Client: The target is a Nudix hydrolase domain-containing protein from Exiguobacterium.

Target sequence: MDLTFTVNQKKLNIRAVALLIQDGHLLIHRQGEDDFWSLPGGRVQFGESGAKAIEREILEELGQSIEPPVFRFLHENFFEYADHQFHELGMFYEVVCREPLPLSTEDFYGPESEGLTYCFVPFDKLDQYTLYPGELSKMLQTNMFPTLLTNDI

Starting nanobody, numbered sequentially: EVQLVESGGGLVQPGGSLRLSCAASGRTIKRRVVAWYRQAPGKGRELVAGIDPYGDTLYADSVKGRFTISRDNAKNTLYLQMNSLRPEDTAVYYCVAPRGGGSWYDLTFAEENGYWGQGTLVTVSS

Co-folded model of the target and the binder:
């Protein structure tokens, strides 16, 4: 059961998001060949910690077990659309796989049923990709993370 | 790279029901937020219902309790069950898959850069 609420046209949801890092590269993915990229992760289930959600999602997406995730920051995203107000919380964790993935800056693919395309991107090249939040490149290059990042309307 | 084709529209009397289908091809829509929009004559497009990859749903107030969105990922298909139809529901119905990830936020960009079907007409009239 996903941890999400809707009351009077207001939606709250909670995600866990993986900053999967290997040799100064961040793993990003996209659906098919879309020009929008995102990070591995998913909704947190009721009674599940963010760290456990990340473990579950990485196993599902990549078939990989991970070292204990390290919490980095909380992301708040507020927006309105179609008479609904959205409040989205993302818990961002640094993630390292127990078995290193083949490092590839070329596209590679997860399970075909998932329809995801992956690549590893050097931290200083992340600005070349449409990837949110846009602050990630600088955070990773400097290894400095806020406690809280807020994107307001 | 995602192609969407709507079907199931037609003429129905007030109080009647229709089930719309949206078949996706090219790529899976499993991890996308997908939605139904409608456009009444002389009006802009409006969101009718959305469903995210986790099965969470969103409905316009005007259709809540009457319409049900669902998806069948094995068939790569989105549905809209429309019950208790009213003349005000007369519109061309479109399915849409916004580009990007599986977030509700991606719907905010749907009209600019989403994958849209060609639409199916629903007419509610005596």
């Amino acid at each position: 059961m996903d941890l999400t609420f809707t009351v009077n046209q207001k939606k709250l949801n909670i995600r866990a998001v993986a900053l999967l890092i290997q040799d100064g590269h961040l793993l990003i993915h996209r659906q098919g060949e879309d020009d929008f990229w995102s990070l591995p992760g998913g909704r947190v289930q009721f009674g599940e910690s963010g760290a456990k959600a990340i473990e579950r999602e990485i196993l599902e997406e990549l078939g990989q077990s991970i070292e204990p995730p390290v919490f980095r920051f909380l992301h708040e995203n507020f927006f309105e659309y179609a008479d609904h107000q959205f409040h989205e919380l993302g818990m961002f964790y640094e993630v390292v796989c127990r078995e290193p993935l083949p490092l590839s800056t070329e596209d590679f693919y997860g399970p075909e049923s998932e329809g995801l395309t992956y690549c590893f991107v050097p931290f200083d090249k992340l600005d070349q990709y449409t990837l949110y939040p846009g602050e990630l490149s600088k955070m990773l290059q400097t290894n400095m993370f806020p406690t809280l990042l807020t994107n307001d309307i | 790279e995602v192609q969407l084709v709507e079907s199931g529209g037609g003429l129905v009397q007030p109080g009647g029901s229709l089930r719309l289908s949206c078949a996706a091809s090219g790529r899976t829509i499993k991890r996308r937020v997908v939605a139904w929009y409608r456009q009444a004559p002389g009006k802009g497009r409006e969101l009718v219902a959305g469903i995210d990859p986790y099965g969470d749903t969103l409905y316009a107030d005007s259709v809540k309790g009457r319409f049900t969105i669902s998806r069948d990922n094995a068939k790569n298909t989105l549905y809209l069950q429309m019950n208790s139809l009213r003349p005000e529901d007369t519109a061309v119905y479109y399915c849409v898959a916004p580009r990007g990830g599986g977030s509700w936020y991606d719907l905010t960009f749907a009209e600019e850069n989403g994958y849209w079907g060609q639409g199916t007409l629903v007419t509610v009239s005596s």

Consultant: All structures and binding effects here are computed, not measured, and may be mistaken.

Client: The first step makes R31G in the binder's CDR1 and T108V in CDR3. R31 forms salt bridges with target E61 and E114, touches L116 and makes a backbone hydrogen bond to Q31; T108 rests on target F79 and Y81. Might this variant be expected to bind more poorly?

Consultant: Yes, poorer binding is expected, so the start remains the incumbent, our best design so far. The new contacts are uncertain. Losing the salt bridges could hurt, but neither substitution is isolated.

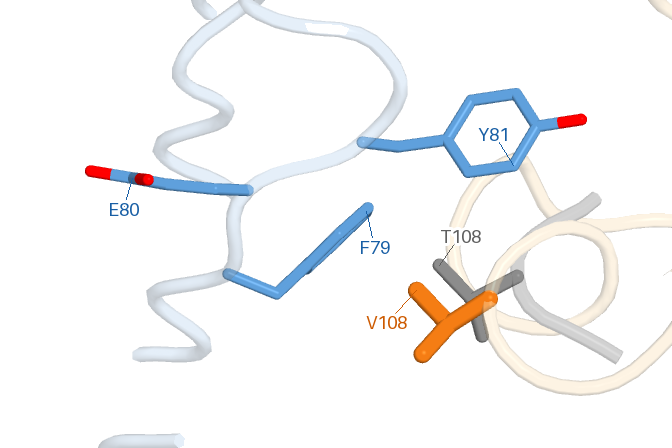
T108V near target F79, E80 and Y81, with the old side chain gray, the new orange and target residues blue. The close-ups each come from a single predicted structure, whose polar contacts are dashed; the discussion ignores those that don't recur across predictions.

Client: R31N and T108L replace the same salt-bridging arginine and ring-contacting threonine. True or false: this variant binds less tightly than the incumbent.

Consultant: True, it is predicted to bind less tightly and is dropped. It cannot be placed reliably, but asparagine, like glycine, lacks the charge to pair with glutamates. Both variants also lose threonine's hydroxyl.

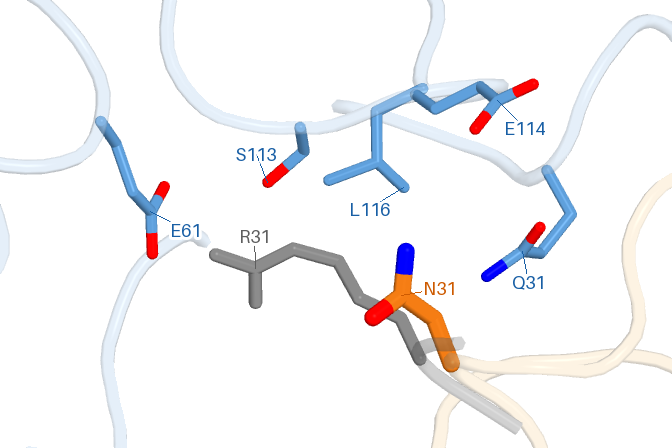
R31N near target Q31, E61, E114 and L116.

Client: Binder Y105, in CDR3, lies against target F79. Would Y105F leave it binding any differently?

Consultant: No, essentially no differently in the prediction, so the incumbent stays. Phenylalanine keeps F79 and reaches target I153, while binder D56 loses its packing against target T4. The hydroxyl appears dispensable.

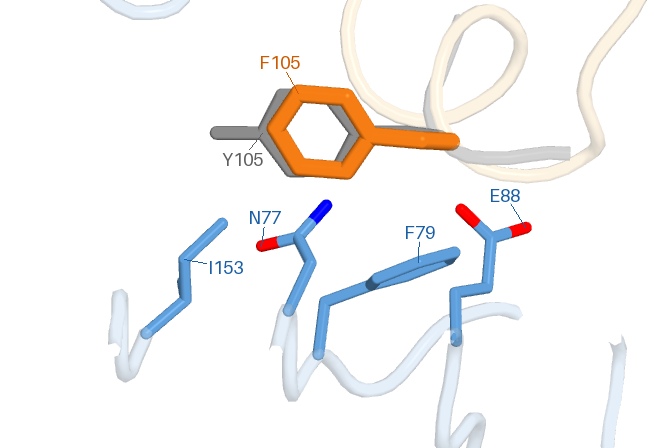
Y105F near target F79 and I153.

Client: The backbone of G100, in CDR3, hydrogen-bonds to target Q31. Might G100A bind more poorly?

Consultant: Yes, poorer binding is expected, and glycine stays. No dependable structure shows why; perhaps the loop needs glycine's flexibility or lacks room for a methyl group.

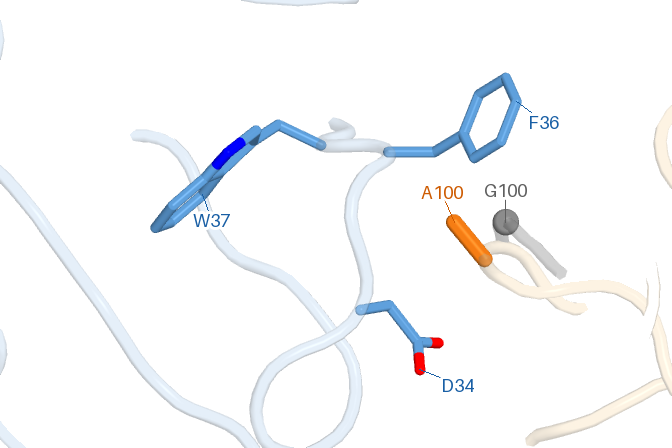
G100A near target D34, F36 and W37.

Client: D56, in CDR2, touches and hydrogen-bonds to target T4 and forms a salt bridge with K11. True or false: D56L binds less tightly.

Consultant: True, by prediction, so aspartate remains. The variant's contacts are unresolved, but leucine offers neither a charge nor a side-chain hydrogen bond, which probably matters beside a lysine.

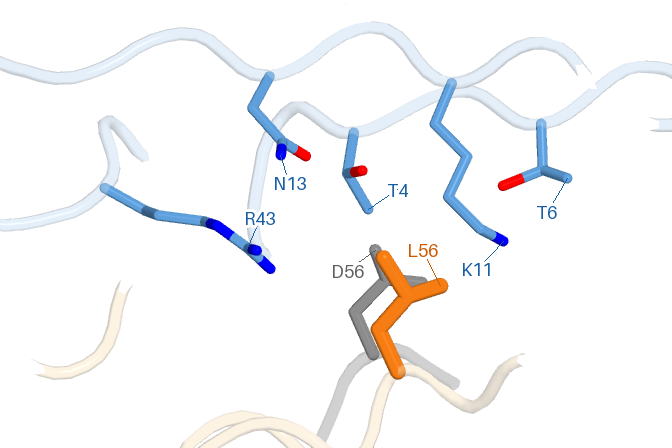
D56L near target T4 and K11.

Client: In CDR3, Y105 and L107 lean on target F79 and Y81, respectively. Would Y105I with L107D change binding?

Consultant: Yes, it should be far weaker, and both are discarded. The arrangement is uncertain. Removing a ring and putting a charge against an aromatic surface could each be costly.

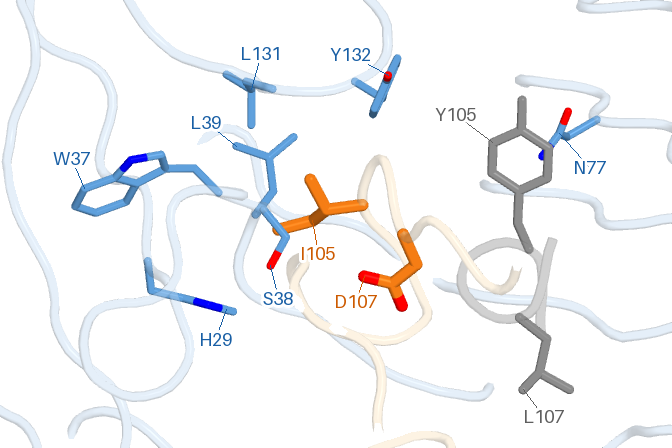
Y105I and L107D, laid onto the earlier design's pose, near target W37, N77 and Y132.

Client: In CDR2, L58 sits against target K11, H84 and F86, while binder Y59 makes a backbone hydrogen bond to H84. Might L58Y with Y59Q bind more poorly?

Consultant: Yes, much poorer binding is expected, so the incumbent holds. No trustworthy complex emerges. Tyrosine may be too bulky for leucine's niche, though this step cannot separate the substitutions.

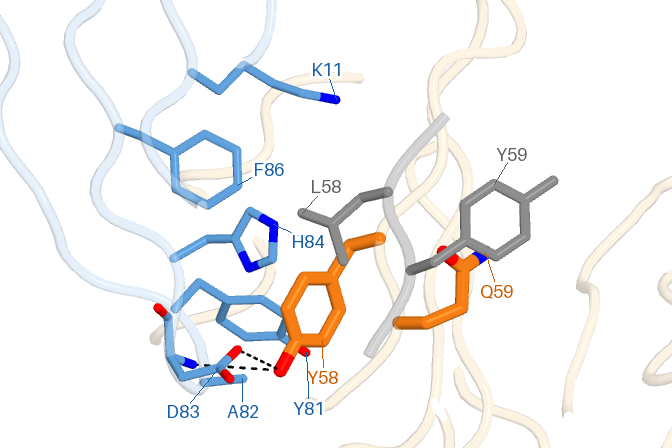
L58Y and Y59Q near target K11, H84 and F86.

Client: D106, in CDR3, has no consistent target contact. True or false: D106Y binds less tightly.

Consultant: False; it is predicted to bind more tightly and becomes the incumbent. Tyrosine meets target F36, suggesting that a ring suits this spot better than a carboxylate. Binder L47 also gains target Y81, binder Y105 gains target Y132, and binder R99 forms a backbone hydrogen bond with F36. Binder Y59 loses its bond to target H84.

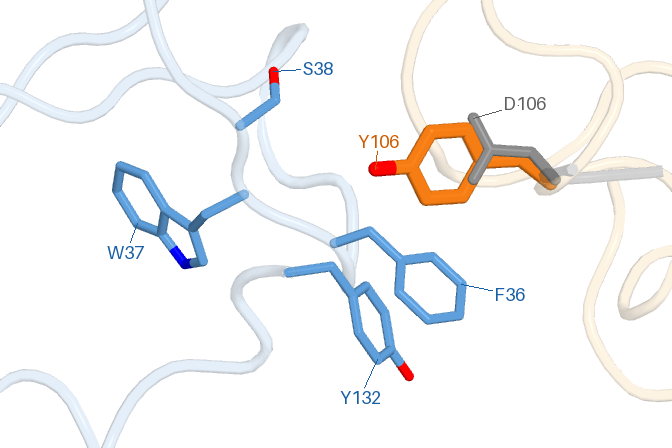
D106Y near target F36 and Y132.

Client: R99, in CDR3, now touches target D34, bonds backbone to backbone with D35 and F36, and forms a salt bridge with D35. Would R99Q alter binding?

Consultant: Yes, modelled binding is stronger, and R99Q is carried forward. Glutamine lies against target D34 and F36 and hydrogen-bonds to D35's backbone, while binder N113 regains F36. Fit may matter more than charge here, even beside an acidic loop.

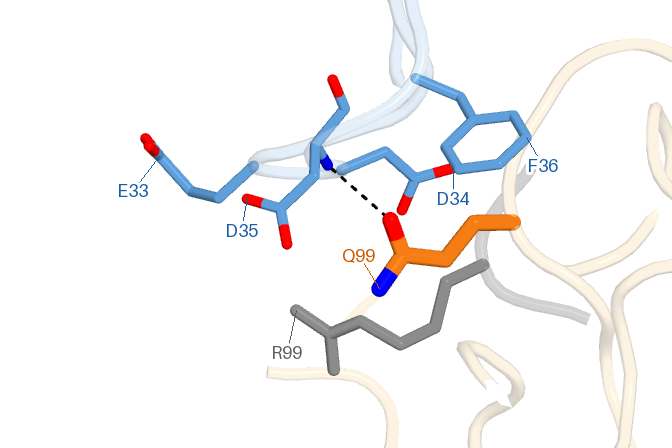
R99Q near target D34, D35 and F36.

Client: Binder Y106 contacts target F36, and binder L107 contacts target Y81. Might Y106L with L107Y bind more poorly?

Consultant: Yes, far poorer binding is expected, and neither is kept. There is no reliable geometry, but swapping the residues preserves composition, so the shape at each position probably matters.

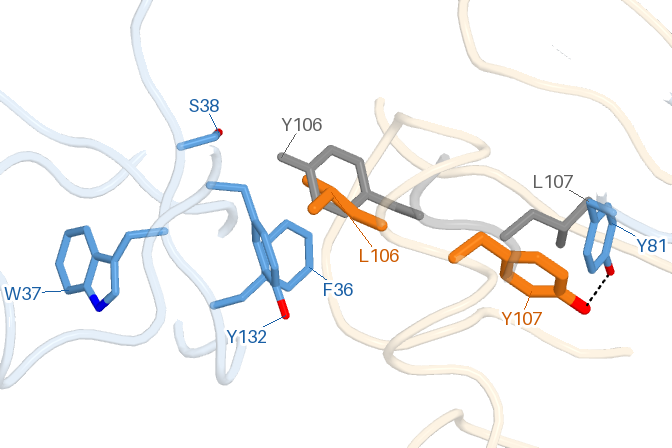
Y106L and L107Y near target F36, Y81 and Y132.

Client: N113, in CDR3, rests on target F36. True or false: N113Y binds less tightly.

Consultant: False; predicted binding is roughly equal, and the incumbent stands. Tyrosine also touches F36, and binder Q99 gains packing against target D35. The larger side chain apparently adds little.

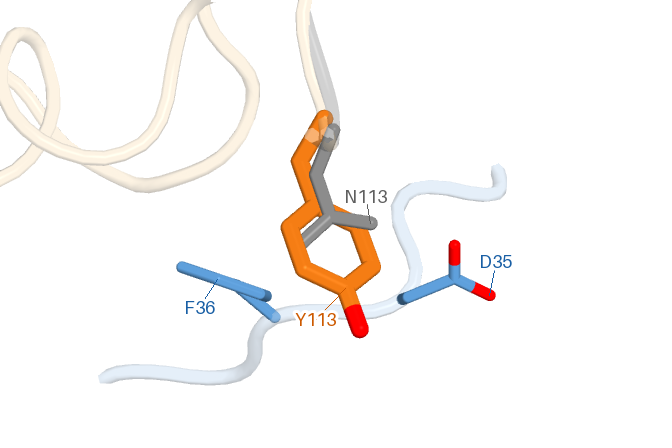
N113Y near target D35 and F36.

Client: Y54, in CDR2, lies against target D2 and R43 and hydrogen-bonds to R43's backbone. Binder Q99 engages target D34, D35 and F36. Would Y54D with Q99R change binding?

Consultant: Yes, it should be weaker, so both are dropped. Aspartate forms a salt bridge with target R43 but sits close to negatively charged D2. Arginine keeps only target D34, and binder K30 loses target S113 and E114. Repulsion may contribute, but undoing the favorable R99Q could be enough.

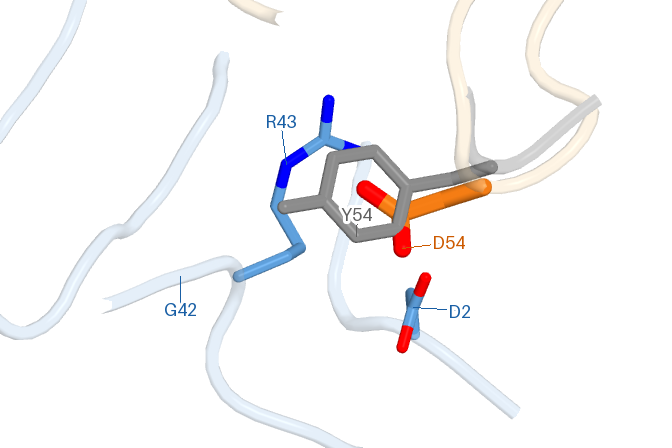
Y54D near target D2, G42 and R43.

Client: In CDR3, G101 grazes target Q31 and S38, while binder S103 hydrogen-bonds to target E88. Might G101N with S103K bind more poorly?

Consultant: No; binding should be similar, leaving the incumbent in place. Asparagine contacts target S38, and lysine target R15 and E88. Binder W104 and Y105 gain backbone hydrogen bonds to E88, but serine's bond goes and W104 loses target F79. Gains and losses may cancel.

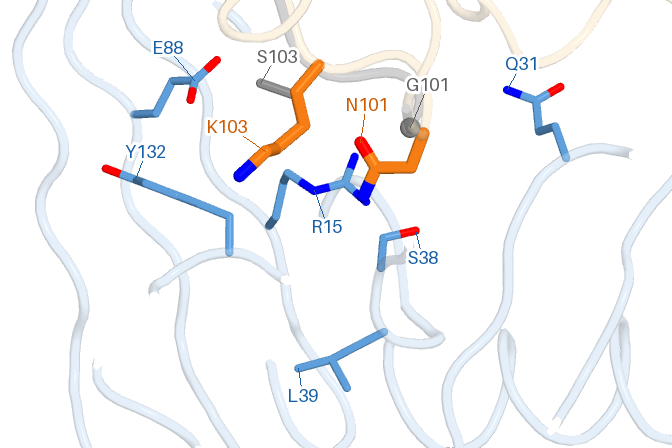
G101N and S103K near target R15, S38 and E88.

Client: Binder Y59 now only brushes target Q9 and H84. True or false: Y59Q alone binds less tightly.

Consultant: False; computed binding is roughly equal, and tyrosine stays. Glutamine just skims H84. This points toward L58Y as the trouble in the earlier pair, although the incumbent has since changed.

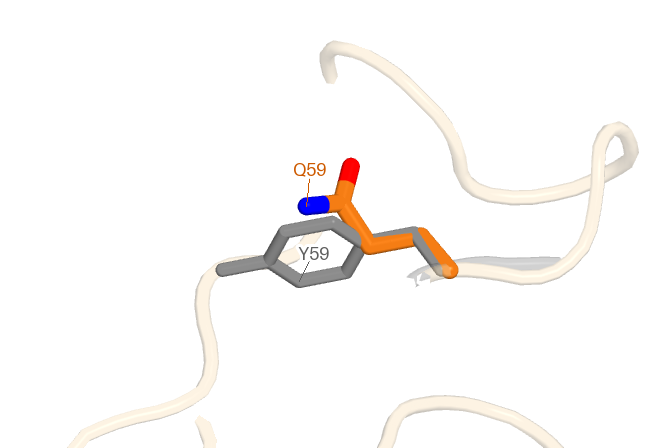
Y59Q, with no target residue close enough to be drawn.

Client: In CDR3, P98 makes no lasting target contact, while Y105 touches target F79 and Y132. Would P98V with Y105F alter binding?

Consultant: Yes, stronger binding is predicted, and this becomes the incumbent. Phenylalanine keeps both partners and adds target I153. Binder Q99 gains packing and another hydrogen bond with target D35, while binder T108 loses target F79. Valine has no steady target partner but may let the loop settle differently. Y105F alone made little difference earlier, yet P98V is never isolated, so the credit belongs to the pair.

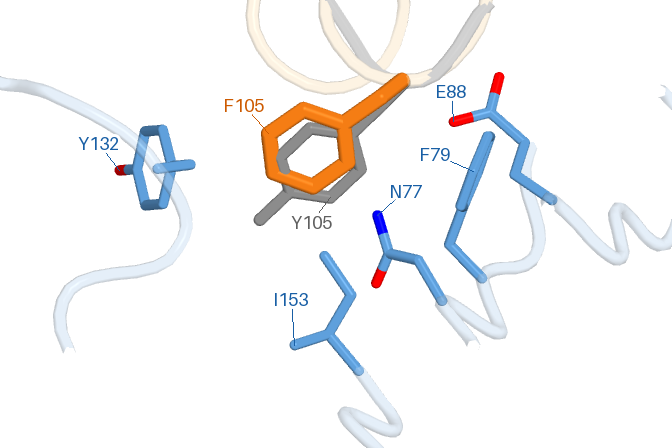
Y105F near target F79, Y132 and I153.

Client: Which design ranks highest overall?

Consultant: The one carrying P98V, R99Q, Y105F and D106Y. It is predicted to bind far better than the start, with a confidently modelled interface.

Its sequence: EVQLVESGGGLVQPGGSLRLSCAASGRTIKRRVVAWYRQAPGKGRELVAGIDPYGDTLYADSVKGRFTISRDNAKNTLYLQMNSLRPEDTAVYYCVAVQGGGSWFYLTFAEENGYWGQGTLVTVSS

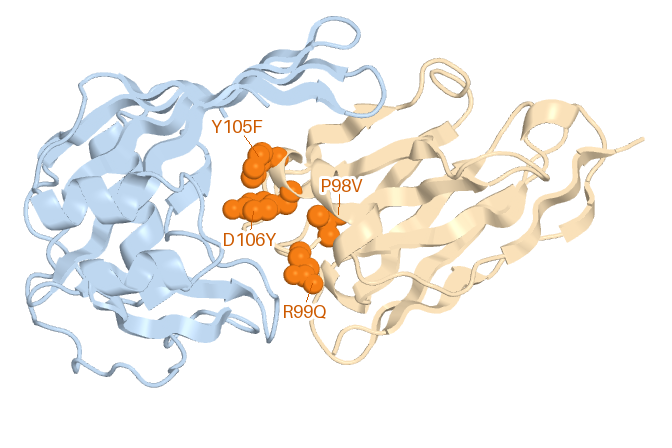
The final complex, with the target pale blue, the binder pale orange and side chains that differ from the start as orange spheres.

Client: What does this target want from a binder?

Consultant: The predictions favor a CDR3 that covers the target's aromatic residues: tryptophan at 104 against F79 and F86, a ring at 105 against F79 and Y132, tyrosine at 106 against F36, and leucine at 107 against Y81. Beside the target's acidic loop, they prefer glutamine at 99 and glycine at 100, with valine at 98 accompanying phenylalanine at 105.

Elsewhere, the favored design keeps complementary charges, pairing binder R32, D52 and D56 with target D34, R43 and K11, respectively. It also retains binder R31, Y54 and L58. Positions 59 and 113 look tolerant.

The predictions argue against a hydrophobic replacement at 56 or added bulk at 100. Less certainly, since these substitutions come in pairs, they disfavor removing arginine at 31, enlarging 58, placing acids at 54 or 107, and exchanging the side chains at 106 and 107.